Q: The target is a SPOR domain-containing protein from Cyanobacteriota.

Target sequence: MTYLEKLNPWCIVGLLPNMQNRIVARFRRRSDAEAHLQVLRRLIPSVSFRLIFDVQLGQQNLTA

Starting nanobody: DVQLVESGGGLVQPGGSLRLSCAASGFTDSWILESWFRQAPGKEREFIGAIMLREGPPYYAVSEKGRFTISRDNSKNTLYLQMNSLRPEDTAVYYCAAFDHAPSDGGFVPLLYWGQGTLVTVSS

This is the structural model for those sequences.
């Protein structure tokens, strides 16, 4: 996990068709993550996006 | 700033194939998603699929299975949509889009870039 990933714990996660979650973006501030989440949900309503708080997921790609 | 230019659209017969290209006329390492959409006449814009963070495996809409393939050539900064087994229902303007963010007062704001679109017509 990079230093920048540890500093950006608010993750937007997209649910892939194979039931694996994938990190789409990371943010330091929850409000930034929420703004981006709102746009992603409007733009791609067929994908399940979630916001999580995690300092430990920076090294994990959600299994593709 | 960043510009997206689609190409490769045209007239094709049912069962045919086309490869669309989306060339970016700029670079940003803050890029979150690169995606393909389409809009048929009288319908809302429909998501096809995306590549996350320029390097991840492609993600596709549930309804798009097996006929369309998204890929990226990083050396050309170009996103591709390979469309096979085309049907008249695939007639639409095809758009590429990039979802990004820009700095703002200690945070970031979302940015969404759209290309101008390229028309694909599937007709006998």

A: Every structure and binding outcome here is predicted from a modeled interface, and none is measured.

Q: With each chain numbered sequentially, what does p.Gly107Ser in the binder's CDR3 do?

A: Predicted affinity falls, so the starting design stays. Gly107 only grazes target Arg29 and Asp32, and with serine the binder cannot be placed reliably. The loop may need glycine's small size or its unusual backbone freedom.

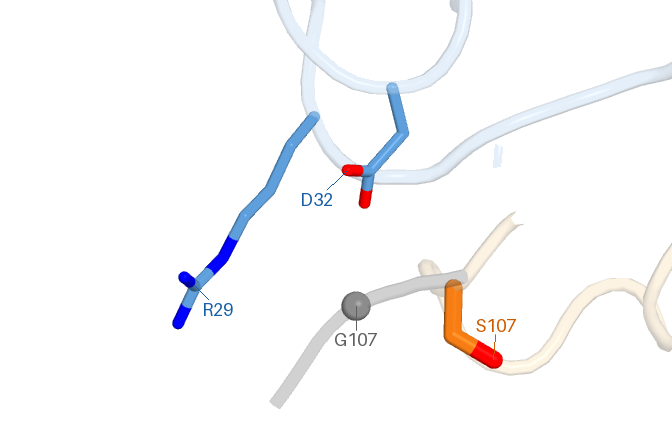
The p.Gly107Ser site with target Arg29 and Asp32, showing the old residue in gray, the new in orange and the target's in blue. Throughout, dashed lines are the polar contacts of just the one model drawn; the description keeps to bonds found in a majority of the models.

Q: What about p.Pro110Asn, in the same loop?

A: This mutant scores below the starting design. Pro110 rests against Ala35, His36 and Val39 on a target helix, whereas asparagine yields no dependable pose. A flexible polar residue probably replaces neither the ring's nonpolar surface nor its restraint on the backbone.

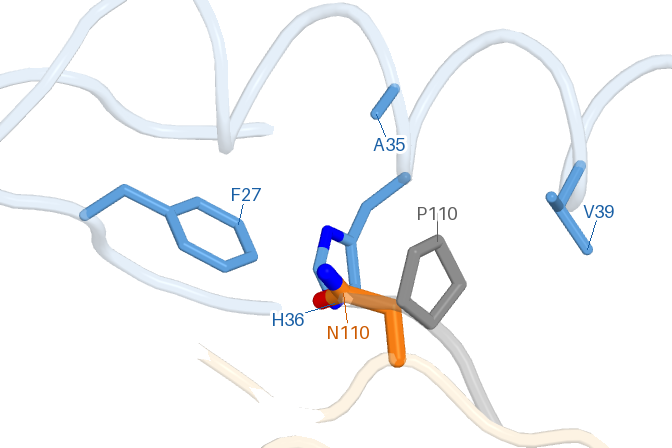
The p.Pro110Asn mutant laid onto the earlier pose, with target Phe27, Ala35, His36 and Val39.

Q: And p.Gly107Leu?

A: The predicted effect is negative. Glycine's light contact with target Arg29 and Asp32 again gives way to an uncertain placement. Since both polar and hydrophobic replacements lose ground, the difficulty may be having any side chain here.

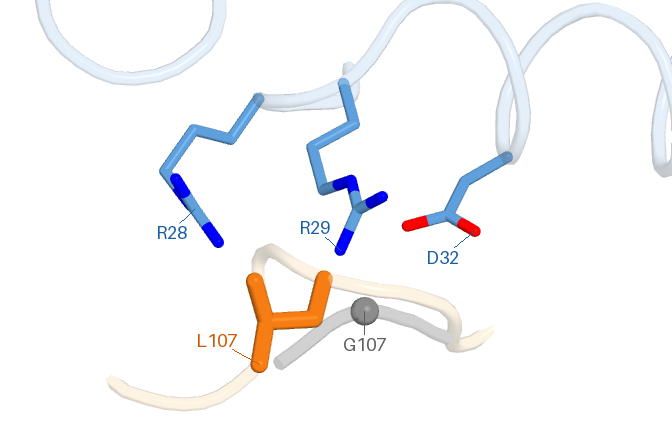
The p.Gly107Leu site beside target Arg28, Arg29 and Asp32.

Q: How does p.Met52Val/p.Asp100Ala fare, changing CDR2 and CDR3 together?

A: It is predicted to bind more tightly and becomes the best design so far. Met52 lies against target Arg22 and Val24, and the shorter valine keeps Val24. Binder position 100 only brushes target His36, before and after. Elsewhere, binder Tyr59 gains packing against target Arg22, while binder Gly106 loses its backbone hydrogen bond to target Arg29. A compact residue beside the strand may help, as may removing a charge, but neither substitution can be credited alone.

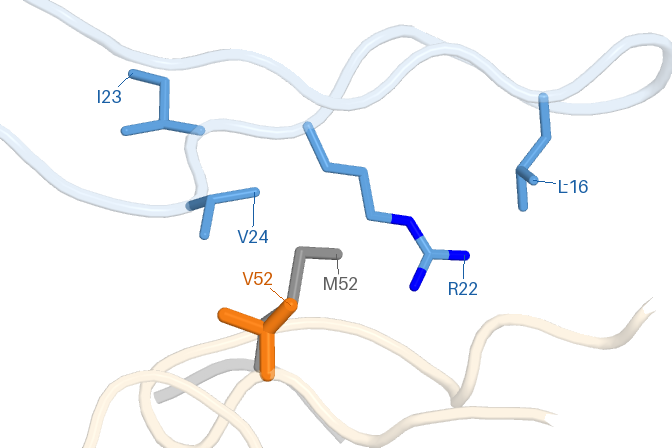
The p.Met52Val site with target Leu16, Arg22, Ile23 and Val24.

Q: With both carried forward, what does p.Phe108Arg do in CDR3?

A: Predicted affinity falls sharply. Phe108 makes a backbone hydrogen bond to target Asp32, and the mutant has no trustworthy pose. Arginine could in principle keep a backbone bond, so that contact alone does not explain the loss.

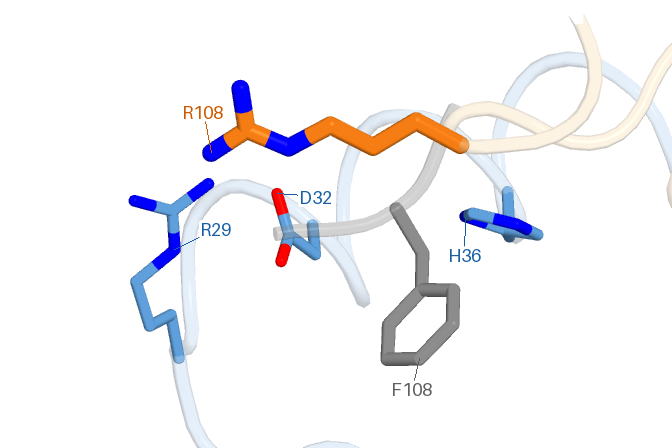
The p.Phe108Arg mutant laid onto the earlier pose, with target Arg29, Asp32 and His36.

Q: What happens with p.Leu112Met, near the end of CDR3?

A: It scores below the best design so far. Either residue meets target Leu43, but binder Trp114 loses its own contact there. Backbone hydrogen bonds form from binder Glu55 to target Arg22 and from binder Gly106 to target Arg29, yet apparently do not make up for the thinner hydrophobic packing.

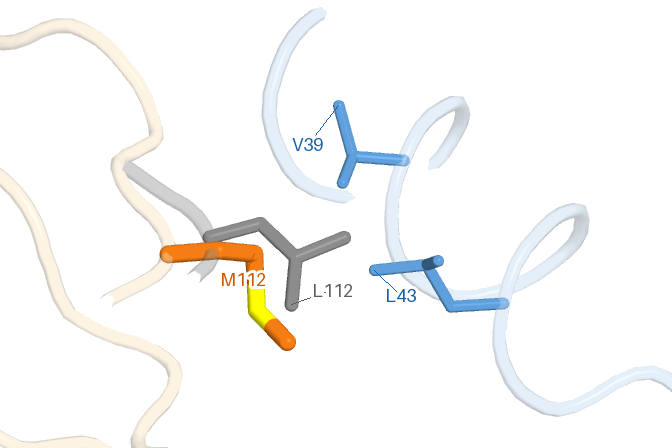
The p.Leu112Met site beside target Val39 and Leu43.

Q: And p.Phe99Ala, near the start of that loop?

A: This mutant is predicted to bind far more weakly. Phe99 covers His36, Val39 and Leu40 on the target helix, and with alanine no convincing complex emerges. A lone methyl group is probably too short to reach that surface.

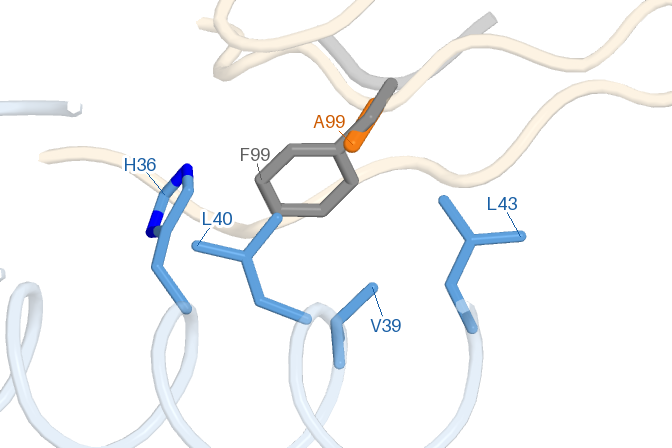
The p.Phe99Ala site with target His36, Val39, Leu40 and Leu43.

Q: What does p.Pro110Gln do?

A: The predicted effect is strongly negative. Proline's fit against target Ala35, His36 and Val39 is replaced by an unsettled pose. As with asparagine, this suggests that a polar amide is a poor substitute for the rigid ring.

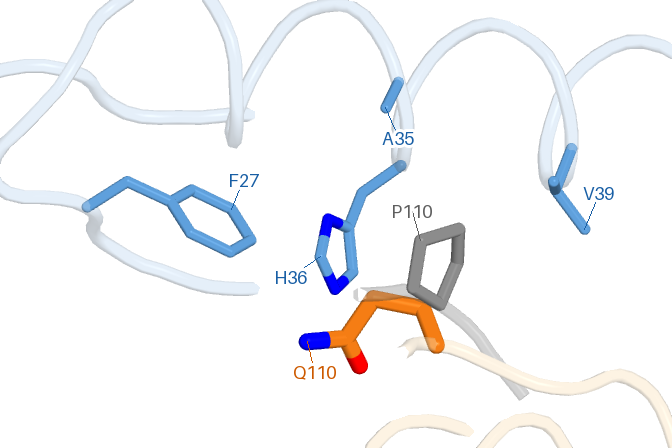
The p.Pro110Gln mutant overlaid on the earlier pose, with target Phe27, Ala35, His36 and Val39.

Q: How about p.Pro58Thr/p.Gly107Ser?

A: It scores far below the best design so far. Pro58 in CDR2 has no lasting target contact, Gly107 skims target Arg29 and Asp32, and the mutant cannot be positioned with confidence. Serine is already unfavorable in the starting design. Losing proline might also loosen CDR2, but its share is unknown.

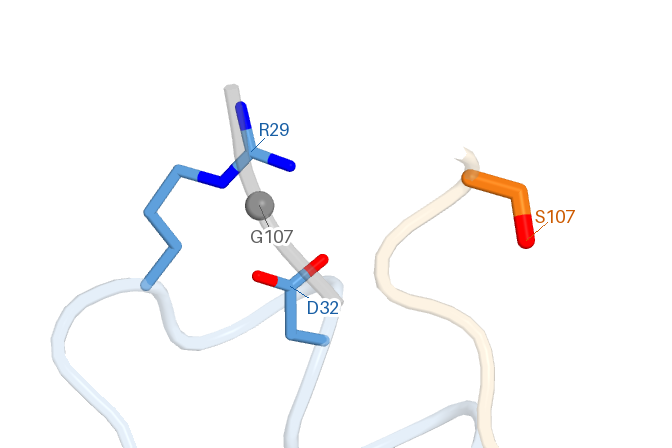
The p.Gly107Ser site, with the mutant laid onto the earlier pose near target Arg29 and Asp32.

Q: In CDR1, what comes of p.Ile32Tyr?

A: Predicted affinity falls. Binder Ile32 sits against target Val24 and Ala25. Tyrosine keeps Val24, reaches target Leu40 and hydrogen-bonds to target His36, but the binder shifts. Among other changes, binder Glu55 gains a salt bridge with target Arg22, while binder Tyr59 leaves that arginine and binder Phe99 leaves target His36 and Val39. The larger ring seems to gain its contacts at the expense of existing ones.

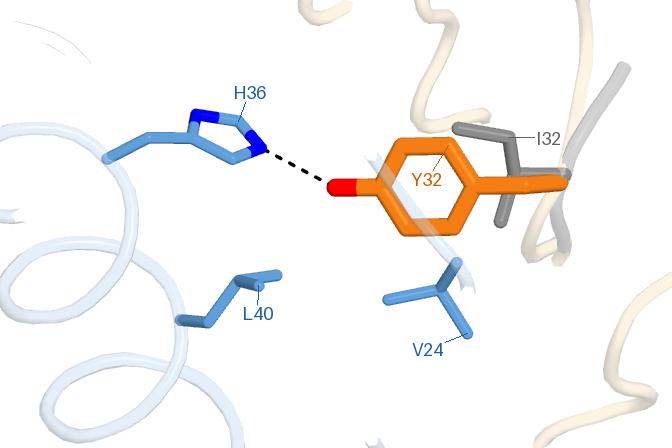
The p.Ile32Tyr site with target Val24, His36 and Leu40, the old binder laid onto the new pose.

Q: And p.Gly107Ser/p.Phe108Ala?

A: The mutant is predicted to bind more weakly. The original CDR3 pair lies by target Arg29 and Asp32, with a backbone hydrogen bond to the latter, while the new pair gives no reliable arrangement. The loop's shape may be disturbed, though alanine's part cannot be separated from serine's.

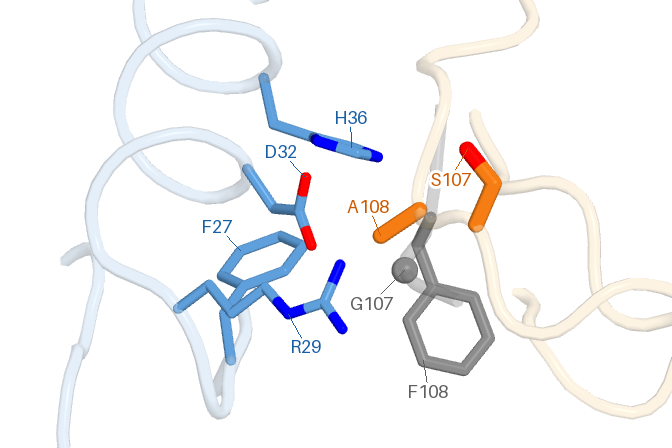
The p.Gly107Ser/p.Phe108Ala sites with target Phe27, Arg29, Asp32 and His36.

Q: What about p.Leu33Ile/p.Tyr59Val, in CDR1 and CDR2?

A: The predicted effect is negative. Leu33 only brushes target Leu40 and Ile44, whereas isoleucine settles against target Ile44 and Phe49. Tyr59 hydrogen-bonds to the backbone of target Gly14 and lies against Gly14, Leu16 and Arg22; valine instead meets target Pro17, Ser46 and Val47. The pose moves, creating some contacts but separating binder Ile32, Phe99 and His101 from target Ala25, Val39 and His36, respectively. Losing tyrosine's reach and hydroxyl is a plausible cause, though neither substitution is isolated.

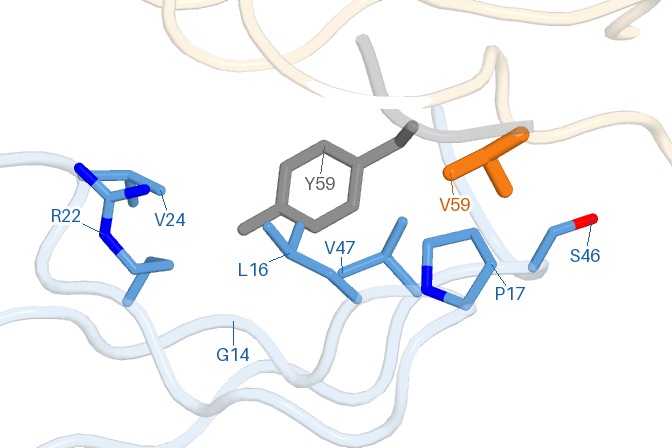
The p.Tyr59Val site with target Gly14, Leu16, Pro17, Arg22, Val24, Ser46 and Val47.

Q: How does p.Gly107Gln/p.Pro110Gln fare?

A: Predicted affinity falls steeply. Glycine beside target Arg29 and Asp32 and proline on the target helix both become long polar residues, and no credible pose results. Since p.Pro110Gln alone causes a large drop, this says little about glutamine at position 107.

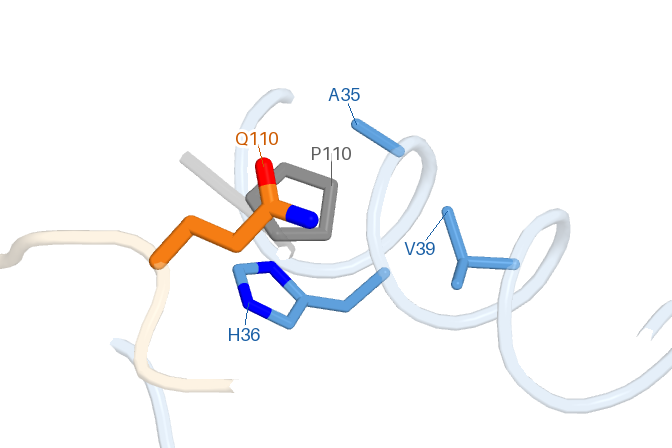
The p.Pro110Gln site with target Ala35, His36 and Val39.

Q: What does p.Phe99Leu do?

A: Predicted affinity rises, making this the best design so far. Where phenylalanine touches target His36, Val39 and Leu40, leucine keeps only Leu40, and binder Leu33 now rests against target Ile44. Taken with the alanine mutant, this suggests that the position needs hydrophobic bulk, but that a smaller, branched side chain lets its neighbors settle better than the ring does.

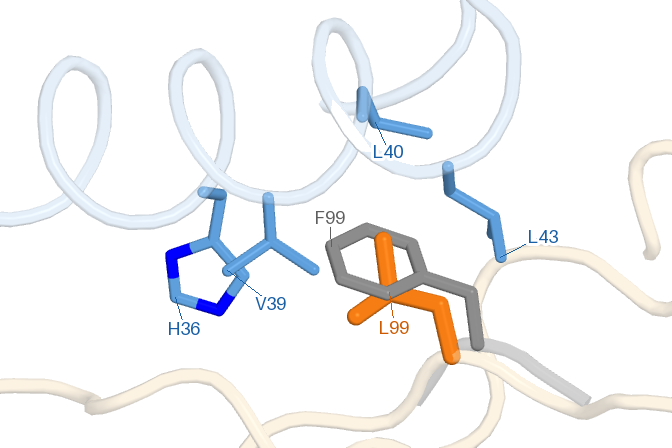
The p.Phe99Leu site with target His36, Val39, Leu40 and Leu43.

Q: Keeping Leu99, what about p.Gly56Ala in CDR2?

A: It scores below the best design so far. Gly56 grazes target Arg22, and alanine holds no consistent target contact. So small a contact change hardly explains the result; the loop may simply favor glycine's flexibility.

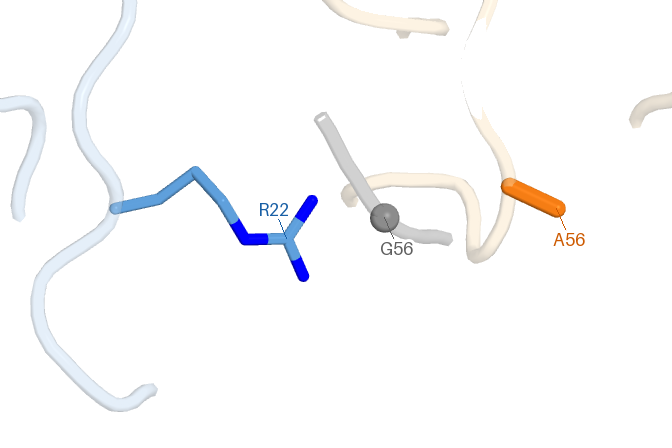
The p.Gly56Ala site beside target Arg22.

Q: And p.Gly107Ser/p.Phe108Arg?

A: This mutant is predicted to bind much more weakly. The pair leaves target Arg29 and Asp32 as the binder shifts, with serine hydrogen-bonding to target Glu5 and arginine just reaching it. Binder Leu33 also loses target Ile44. The new hydrogen bond appears to be poor compensation for displacing the loop.

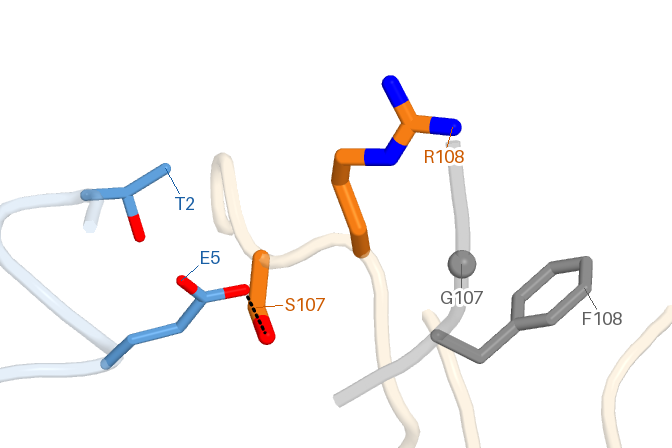
The p.Gly107Ser/p.Phe108Arg sites with target Thr2 and Glu5, the old binder laid onto the new pose.

Q: What happens with p.His101Ser in CDR3?

A: The predicted effect is positive, and this becomes the best design so far. Histidine leans on target His36, while serine keeps that contact and adds a hydrogen bond to it. In CDR2, binder Arg54 and Pro57 gain packing against target Ile23 and Leu16, respectively, and binder Glu55 gains a backbone hydrogen bond to target Arg22. The small hydroxyl side chain may suit His36 while allowing a closer fit along the target's strands.

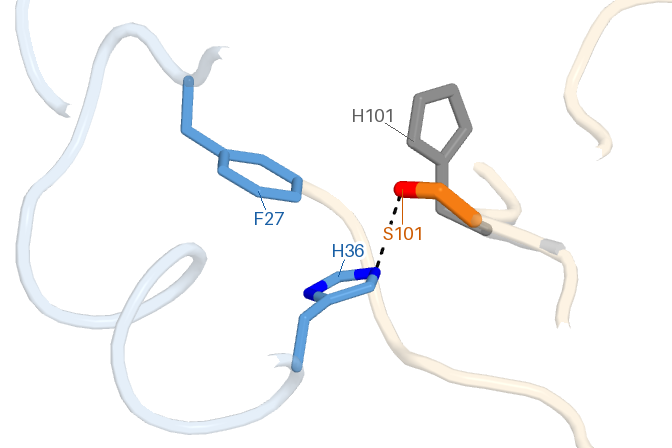
The p.His101Ser site with target Phe27 and His36.

Q: With Ser101 retained, what does p.Leu99Lys do?

A: Predicted affinity falls a long way. Leucine contacts target Leu40, whereas lysine leaves the binder without a dependable placement. Burying a charge against this nonpolar patch is probably costly.

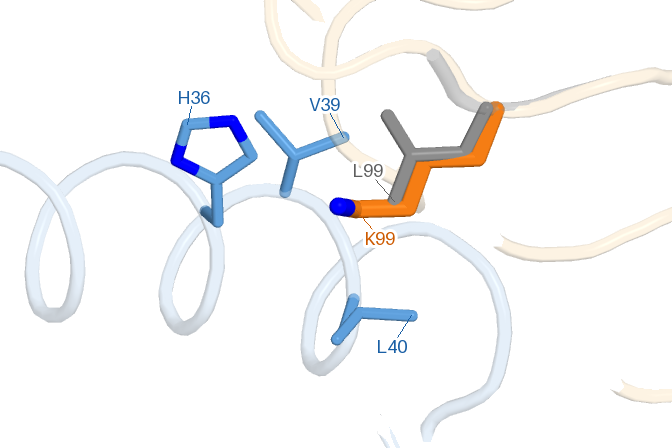
The p.Leu99Lys mutant laid onto the earlier pose, with target His36, Val39 and Leu40.

Q: How about p.Ile32Tyr/p.Val52Ile?

A: It scores below the best design so far. Tyrosine keeps target Val24 and Ala25, adds target His36 and Leu40, and hydrogen-bonds to His36, as does the backbone of binder Phe108. Isoleucine meets target Arg22 and Val24, just as valine now does. However, binder Arg54, Pro57 and Tyr59 lose their packing against target Ile23, Leu16 and Gly14, respectively. This echoes the earlier Tyr32 mutant, with local gains and losses elsewhere, although Ile52 may contribute.

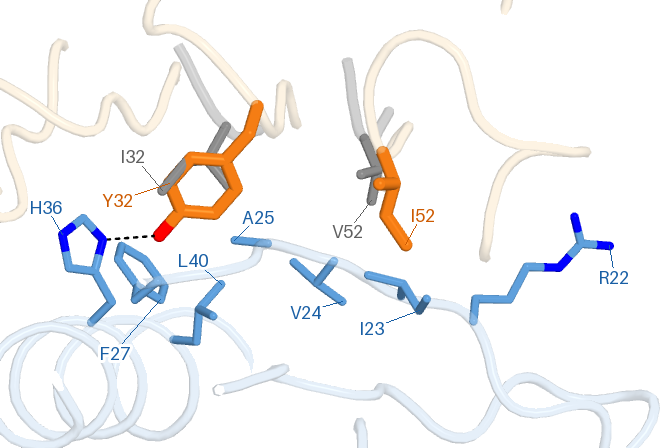
The p.Ile32Tyr/p.Val52Ile sites with target Arg22, Ile23, Val24, Ala25, Phe27, His36 and Leu40.

Q: Which design is best overall?

A: The one carrying p.Met52Val/p.Phe99Leu/p.Asp100Ala/p.His101Ser. It is predicted to bind far more tightly than the starting design, with moderate confidence in its modeled interface.

Its sequence: DVQLVESGGGLVQPGGSLRLSCAASGFTDSWILESWFRQAPGKEREFIGAIVLREGPPYYAVSEKGRFTISRDNSKNTLYLQMNSLRPEDTAVYYCAALASAPSDGGFVPLLYWGQGTLVTVSS

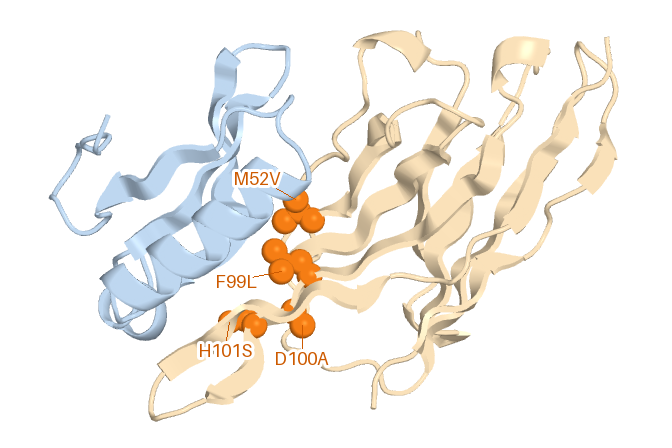
The whole final complex, with the target pale blue, the binder pale orange and side chains that differ from the start as orange spheres.

Q: What does this target want from a binder?

A: Along the target helix, the predictions favor nonpolar packing: binder Leu99 on target Leu40, binder Pro110 on target Ala35, His36 and Val39, and binder Phe37, Leu112 and Trp114 around target Leu43. Binder Leu33 and Phe47 cover target Ile44, and a small polar serine at binder position 101 hydrogen-bonds to target His36.

On the strands, they favor compact hydrophobic residues, binder Ile32 and Val52, against target Val24, though Val52 is supported only together with Ala100. Binder Tyr59 reaches the backbone of target Gly14. Backbone hydrogen bonds also link binder Glu55 and Pro57 to target Arg22, and binder Gly106 and Phe108 to target Arg29 and Asp32, respectively.

In the binder, the predictions disfavor replacing Gly56, Gly107 or Pro110, and placing alanine or lysine at 99, arginine at 108, methionine at 112 or tyrosine at 32. Added contacts seem to help only when the surrounding packing survives.